Engineer: What surface of the target does this antibody Fv cover? The target is the flagellar and swarming motility protein from an unclassified Yonginvirus.

Target sequence: MSKQLFEVSEENGTKHSINAAHVVAVVDNGDKGSAIVFGFGGSLNVKESYRSVRGYVKKGLAVAGDTDAE

Starting design: VH: QVQLVQSGAEVRKPGASVTVSCKTSGYTFTYGLIVWVRQAPGQGLEWMGVIGPSDGNTYFAQKFKGRVTLTRDTSTSTVFMELSSLRSDDTAIYYCARHSFEFRDGTLVIKLEFWGQGTLVTVSS VL: DIVMTQSPLSLPVTPGEAASISCRSSQSLLDSEGTYLIDWYLQKPGQSPQLLIYLASNRATGVPHRFSGSGSGTEFTLKISRVEAEDVGVYYCMQNVGQPTFGQGTKVEIK

This is the structural model for those sequences.
Amino acid sequence: MSKQLFEVSEENGTKHSINAAHVVAVVDNGDKGSAIVFGFGGSLNVKESYRSVRGYVKKGLAVAGDTDAE
Amino acid sequence: QVQLVQSGAEVRKPGASVTVSCKTSGYTFTYGLIVWVRQAPGQGLEWMGVIGPSDGNTYFAQKFKGRVTLTRDTSTSTVFMELSSLRSDDTAIYYCARHSFEFRDGTLVIKLEFWGQGTLVTVSS
Amino acid sequence: DIVMTQSPLSLPVTPGEAASISCRSSQSLLDSEGTYLIDWYLQKPGQSPQLLIYLASNRATGVPHRFSGSGSGTEFTLKISRVEAEDVGVYYCMQNVGQPTFGQGTKVEIK
């Protein structure tokens, strides 16, 4: 569980721990960051870029599937 | 032009499984969500679940957990819905549909805008 | 699950009349951004559903201006200012604050 988590921040600085398995889409917002869309519903605007968040999701999913893959 | 084209009608006996495909075109397959919605004869719409095609993550309505599987093949831009342990009340038209995403004034707008033509699955003895 | 309750379930109309369909949710549909996460669909006879209104009040591409949506909190309305023959079908509201759920549908038909 905690190994699938990655940290993101809203523009106002609020931090969130996100479970990579809950992410069904990441949407690019250009210079303003990105949005995370959740399978259980809803979305979260974050300051991290599309590319960064996509990387965090892939890394989190790899850890969940194989904790020794790192 | 975004299109979702579903596989043809299926007939199954109770206890069997069925797979319906949804081939997409006109957009980047990994950018978007594919949802599945069904409609029993003469009944309303019932949301079943969603797949994020980029990573294959899924989420299902509680009613269908354990019986529905969503998968994708990124090389063919196709999503597959498998429903197992079929019962007669699974007779329905099954639709795939795609969310589109758009930022408007900093707000993410999510629309379930594009729908496949539907696939009739009939479960009968 | 958030329950969506539509009324009426059947709505016979004369062409040129206004029509009004309501949808009540079991809890608020307001998201953290101040937006109501409710959409309206039309399913014409023999067709797939089509999006009419998204985020309570925005018309989807190609949707005539005679369709309008409004509401707040737990109560929402779809209005058709002058019903035309091609507006026949079943109208559904859907919420997406949580896992999507649809209303039961309102069948609009010409009387």

Analyst: It covers a largely hydrophobic strand surface around V24, A25, V27 and V37, with neighboring loops and helices. Binder residues are marked heavy or light, unmarked residues are the target's, and numbering is sequential along each chain. All structures and binding effects here are computed predictions, not measurements.

Engineer: Heavy F103 in CDR-H3 rests against V27, D28, N29 and A35. Will heavy F103L let the binder engage the target more strongly?

Analyst: No, less strongly, by prediction. Leucine keeps only N29, and the pose shifts. The patch probably needs a broad, flat ring to span it.

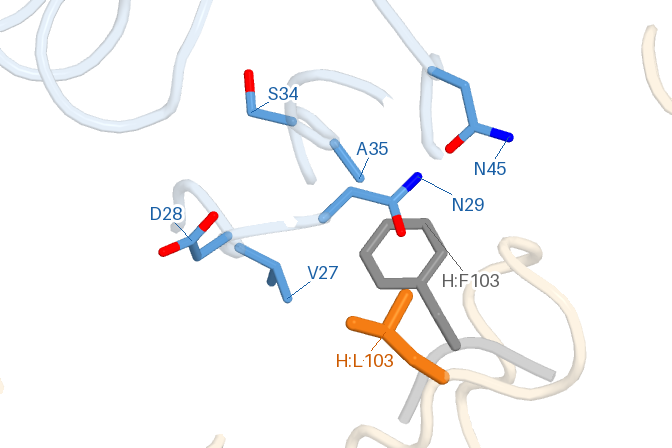
Heavy F103L, with the old side chain gray, the new one orange, and target residues including V27, N29 and A35 blue. Only one of the repeated predictions is pictured each time, with dashes for its possible hydrogen bonds; the description keeps to bonds found in a majority of the models.

Engineer: Nearby, heavy F101 lies on A25, V27 and V37. Will the target be bound less tightly after heavy F101Y?

Analyst: Yes, less tightly in the model. Tyrosine keeps A25 and V27 but not V37, and heavy Y31 leaves V27. The added hydroxyl may sit poorly among these nonpolar side chains.

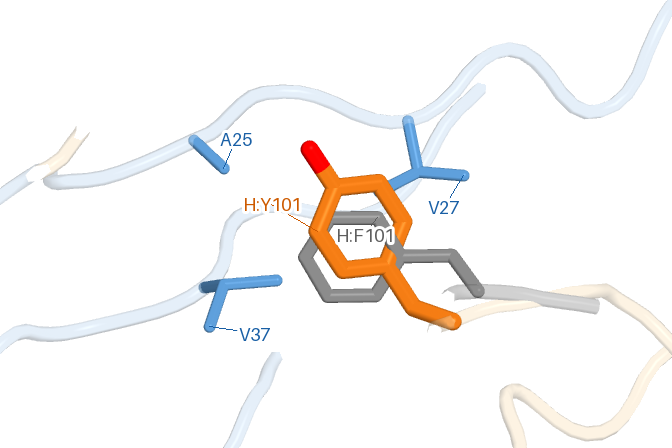
Heavy F101Y beside target A25, V27 and V37.

Engineer: Does heavy F103W, enlarging the ring over V27, D28, N29 and A35, cost us anything in binding?

Analyst: No cost; predicted binding holds. Tryptophan adds contact with N45 and a hydrogen bond to the D28 backbone, while heavy Y31 loses V27. These may offset each other, and the starting design remains the running best.

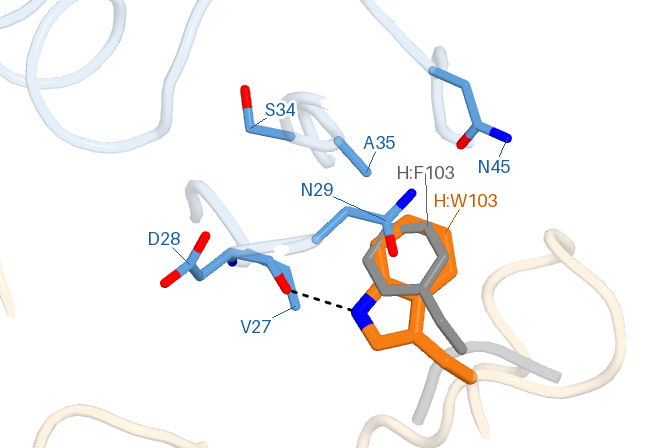
Heavy F103W beside target V27, D28, N29, A35 and N45.

Engineer: Heavy D55 in CDR-H2 forms a salt bridge with R54 and touches L61. Does heavy D55L weaken or strengthen binding?

Analyst: Neither; it's predicted to be steady. Leucine meets V57 on the helix instead, so hydrophobic contact seems to make up for the lost charge pair.

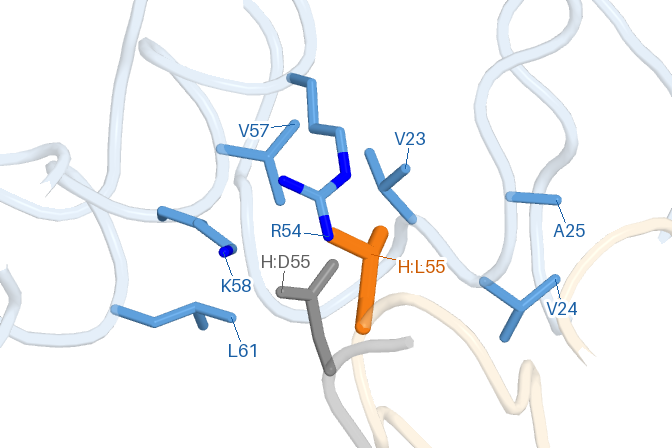
Heavy D55L near target R54, V57 and L61.

Engineer: Heavy G52 in the same loop only grazes V24. Will heavy G52D let the binder engage more strongly?

Analyst: No, far less strongly in the prediction. Aspartate merely brushes V24 and A25, while heavy Y31, L33 and D55 lose nonpolar contacts. There is probably little room here, and no partner for a charge.

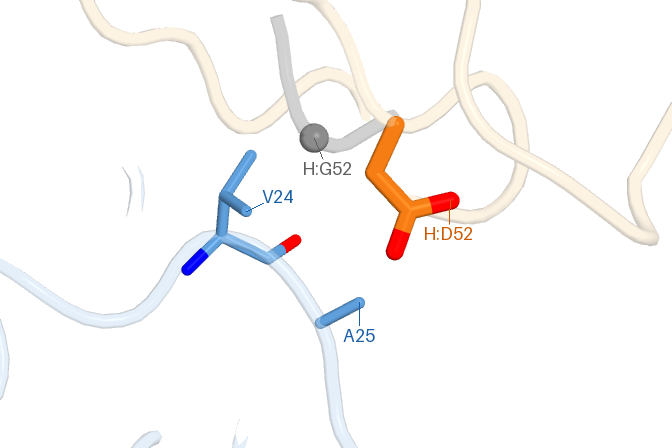
Heavy G52D beside target V24 and A25.

Engineer: Heavy N57, also in CDR-H2, hydrogen-bonds to the backbone of A20 and V23 and touches A21 and L61. Will the target be bound less tightly after heavy N57E?

Analyst: Yes, a looser hold is expected. Only L61 stays in contact. Glutamate's side chain cannot donate hydrogen bonds as the amide can, which likely explains the loss.

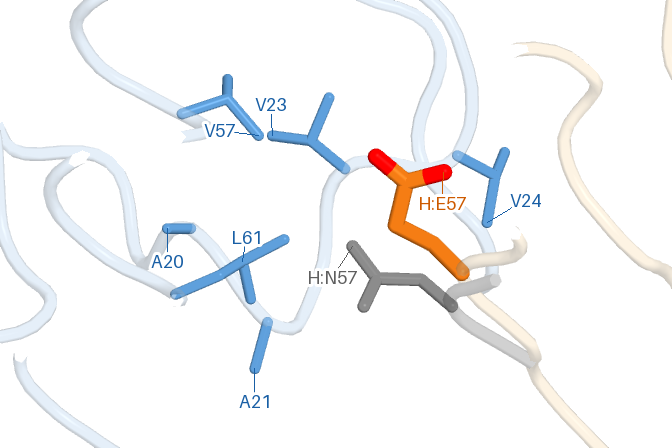
Heavy N57E near target A20, A21, V23 and L61.

Engineer: Light V97 in CDR-L3 just reaches G42. Does light V97K cost any binding?

Analyst: No cost is predicted. Lysine only skims G41 and G42, suggesting a peripheral position where a charge can stay in water.

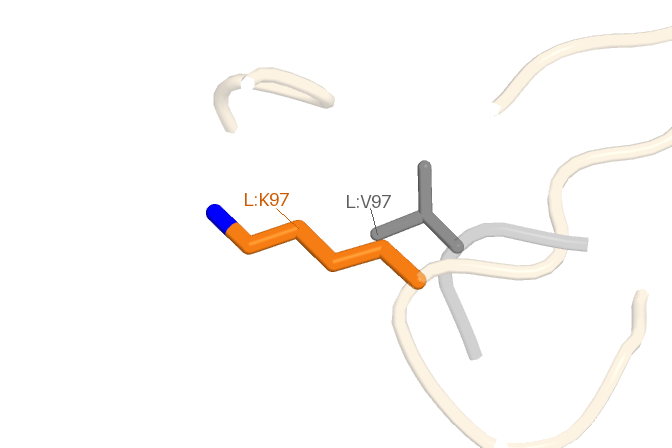
Light V97K, with no target residue close enough to be drawn.

Engineer: Heavy F103G removes the ring lying on V27, D28, N29 and A35. Does that weaken or strengthen binding?

Analyst: It greatly weakens predicted binding. The binder can no longer be placed reliably, so its contacts are unknown. The ring appears to be an anchor, and glycine may also loosen the loop.

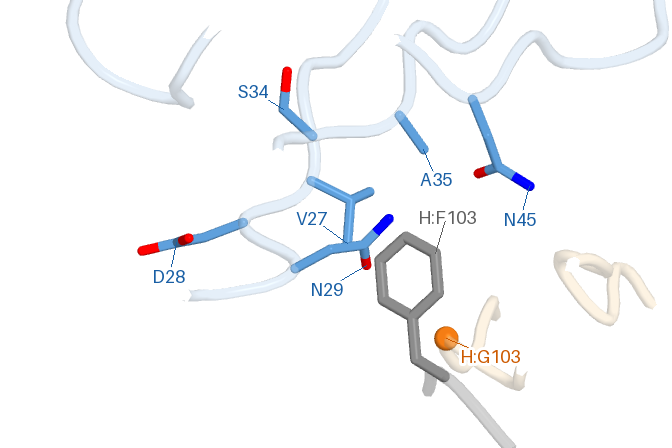
Heavy F103G with target V27, D28, N29 and A35.

Engineer: Will heavy F103N, putting an amide in place of that same ring, let the binder engage more strongly?

Analyst: No, much less strongly, as modelled, and again the binding position is uncertain. A small polar group apparently cannot replace the aromatic surface.

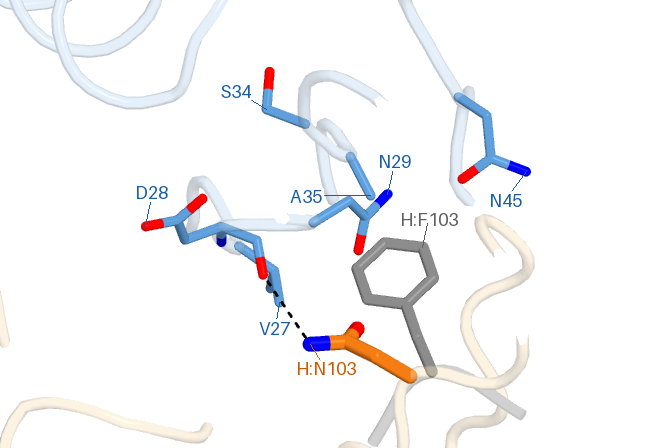
Heavy F103N with target V27, D28, N29 and A35.

Engineer: Heavy S54 in CDR-H2 hydrogen-bonds to R54. Will the target be bound less tightly after heavy S54N?

Analyst: No, about equally tightly, by prediction. Asparagine bonds to Y50 instead, and several contacts elsewhere rearrange. One polar contact seems to stand in for another.

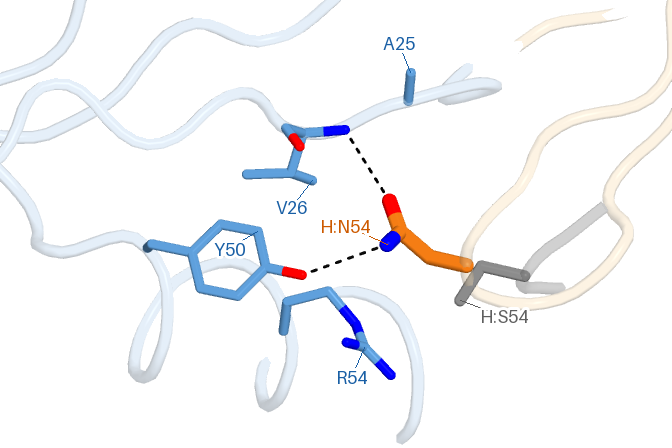
Heavy S54N near target Y50 and R54.

Engineer: Does heavy F101L, replacing the ring on A25, V27 and V37, cost us anything?

Analyst: No, computed binding holds, although leucine touches only V27 and heavy Y31 slips off that residue. Tyrosine's setback therefore more likely came from its hydroxyl or extra length than from losing V37.

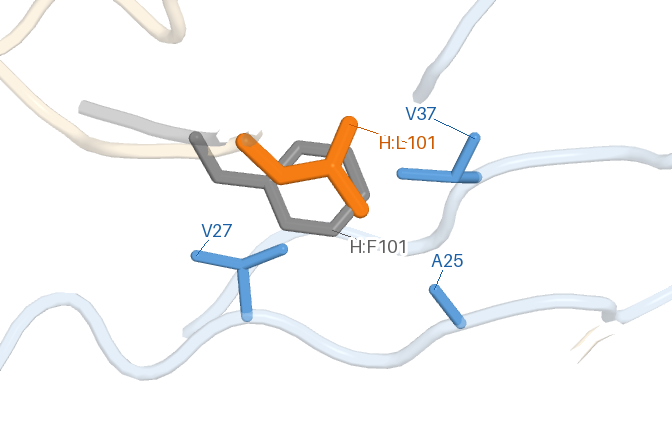
Heavy F101L beside target A25, V27 and V37.

Engineer: We still have the starting design, with heavy D55 paired to R54 and touching L61. Does heavy D55I weaken or strengthen binding?

Analyst: It strengthens predicted binding, and this design becomes the running best. Isoleucine settles against V23, A25 and V57, though a few contacts elsewhere go, including heavy F103 with D28. Since leucine only broke even, branching close to the backbone probably fits this hydrophobic patch better.

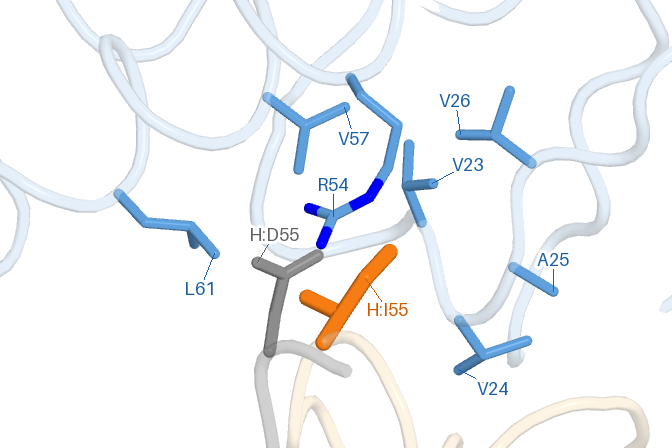
Heavy D55I near target V23, A25, R54 and V57.

Engineer: With heavy D55I carried forward, light N96 in CDR-L3 shares a backbone hydrogen bond with G42. Will light N96Y let the binder engage more strongly?

Analyst: No, less strongly in the model. Tyrosine leans on G41 and light P100 meets F40, but the G42 bond disappears, as does the backbone bond between light Q99 and F40. The bulky ring may push the two backbones out of alignment.

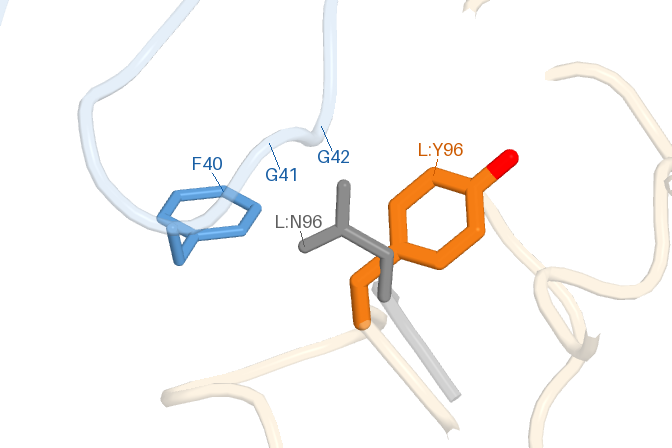
Light N96Y beside target F40, G41 and G42.

Engineer: Heavy V50 in CDR-H2 makes only glancing contact with V24 and G39. Will the target be bound less tightly after heavy V50Q?

Analyst: Yes, far less tightly, by prediction. Yet glutamine hydrogen-bonds to the G39 backbone and heavy L33 regains A25, so the contacts don't explain it. Burying a longer, polar side chain may be costly.

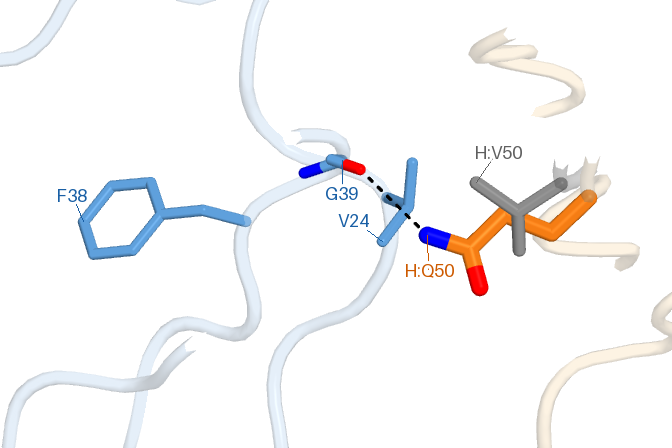
Heavy V50Q beside target V24, F38 and G39.

Engineer: In the running best, heavy F103 touches V27, N29 and A35. Does heavy F103W cost any binding in this setting?

Analyst: No, it gains predicted binding and joins heavy D55I in the running best. Tryptophan keeps those contacts, adds D28 and N45, and hydrogen-bonds to the D28 backbone. It made the same contacts when it had no net effect. The difference may be that it now restores a lost D28 contact while heavy Y31 stays on V27.

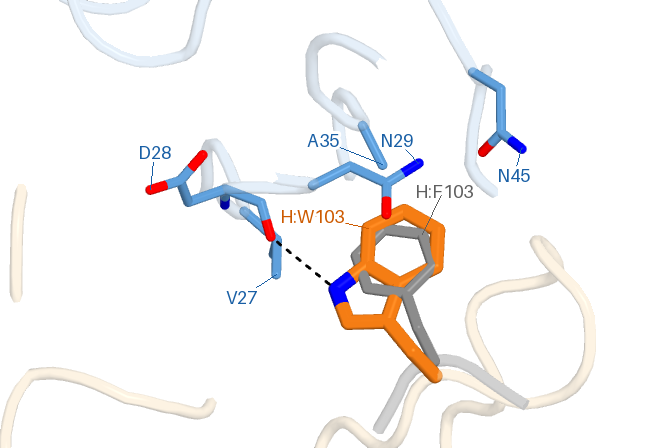
Heavy F103W beside target V27, D28, N29, A35 and N45.

Engineer: Heavy I55 now rests on V57. Does heavy I55S weaken or strengthen binding?

Analyst: It sharply weakens modelled binding. Serine hardly reaches V23, V24 and L61, and heavy V50 loses its hold on G39. Serine likely suffers from offering neither the hydrophobic bulk of isoleucine or leucine nor aspartate's salt bridge.

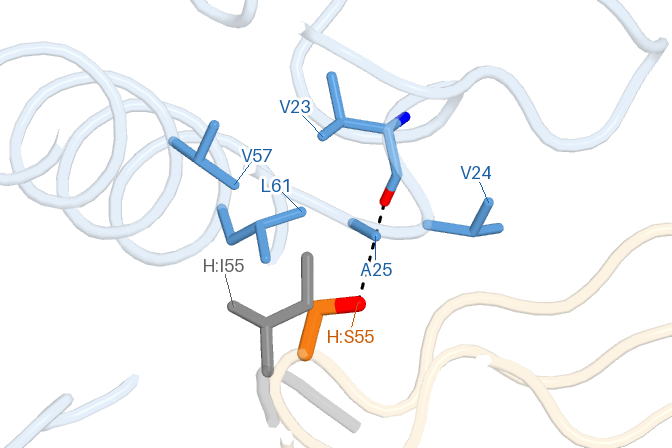
Heavy I55S near target V23, V24, V57 and L61.

Engineer: Heavy N57 now bonds to the backbone of A21 and V23 and touches L61. Will heavy N57R let the binder engage more strongly?

Analyst: No, weaker engagement is expected. Arginine lies along V24 and L61 and forms a salt bridge with D66, but gives up the backbone bonds. Glutamate lost them too, so the short amide's fit seems to matter more than either charge.

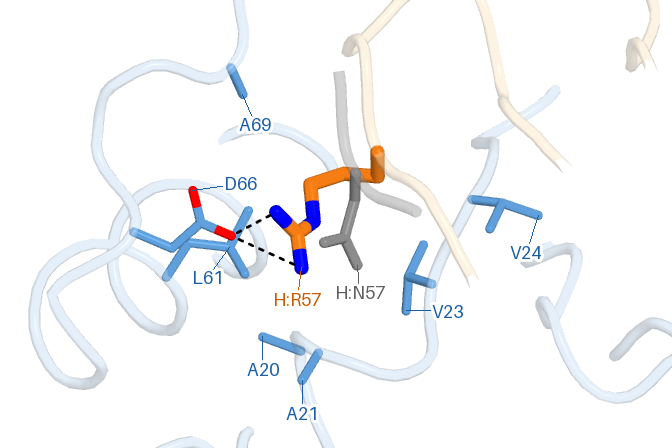
Heavy N57R near target A21, V23, V24, L61 and D66.

Engineer: Heavy Y31 in CDR-H1 sits against V27. Will the target be bound less tightly after heavy Y31H?

Analyst: No, about equally tightly in the prediction, and the running best stands. Histidine makes no lasting target contact, suggesting that this position contributes little by itself.

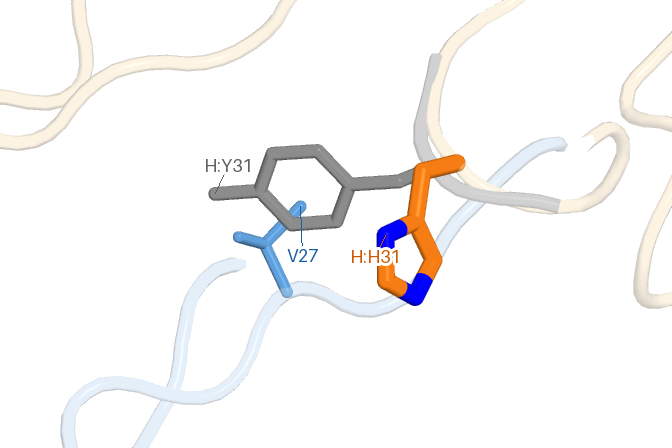
Heavy Y31H with target V27.

Engineer: Which design comes out best overall?

Analyst: The one combining heavy D55I and heavy F103W. It is predicted to bind better than the start, with moderate confidence in the modelled interface.

Final design: VH: QVQLVQSGAEVRKPGASVTVSCKTSGYTFTYGLIVWVRQAPGQGLEWMGVIGPSIGNTYFAQKFKGRVTLTRDTSTSTVFMELSSLRSDDTAIYYCARHSFEWRDGTLVIKLEFWGQGTLVTVSS VL: DIVMTQSPLSLPVTPGEAASISCRSSQSLLDSEGTYLIDWYLQKPGQSPQLLIYLASNRATGVPHRFSGSGSGTEFTLKISRVEAEDVGVYYCMQNVGQPTFGQGTKVEIK

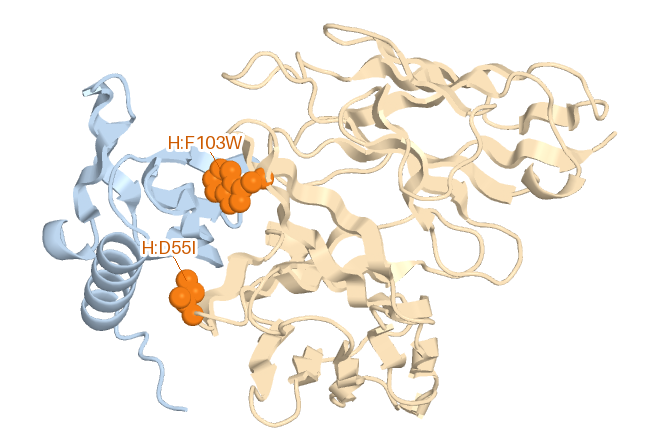
The whole final complex, with the target pale blue, the binder pale orange, and heavy I55 and heavy W103 as orange spheres.

Engineer: So what does this target want from a binder?

Analyst: The predictions favor well-fitted hydrophobic side chains, supported by hydrogen bonds to the target's backbone. Heavy 103 needs a large aromatic across V27, D28, N29 and A35. Heavy 55 does best with isoleucine against V57, and alongside it tryptophan is the preferred ring at heavy 103. Heavy 101 suits a nonpolar side chain on V27, either phenylalanine or leucine. Asparagine is favored at heavy 57 and light 96, where the replacements tried lose hydrogen bonds to the backbone.

The predictions argue against smaller side chains at heavy 103, tyrosine at heavy 101 or light 96, serine at heavy 55, and long charged residues at heavy 57. They also favor keeping heavy V50 and G52, where larger polar replacements fare very badly. Heavy 31, heavy 54 and light 97 each tolerate the change tried, with no predicted gain.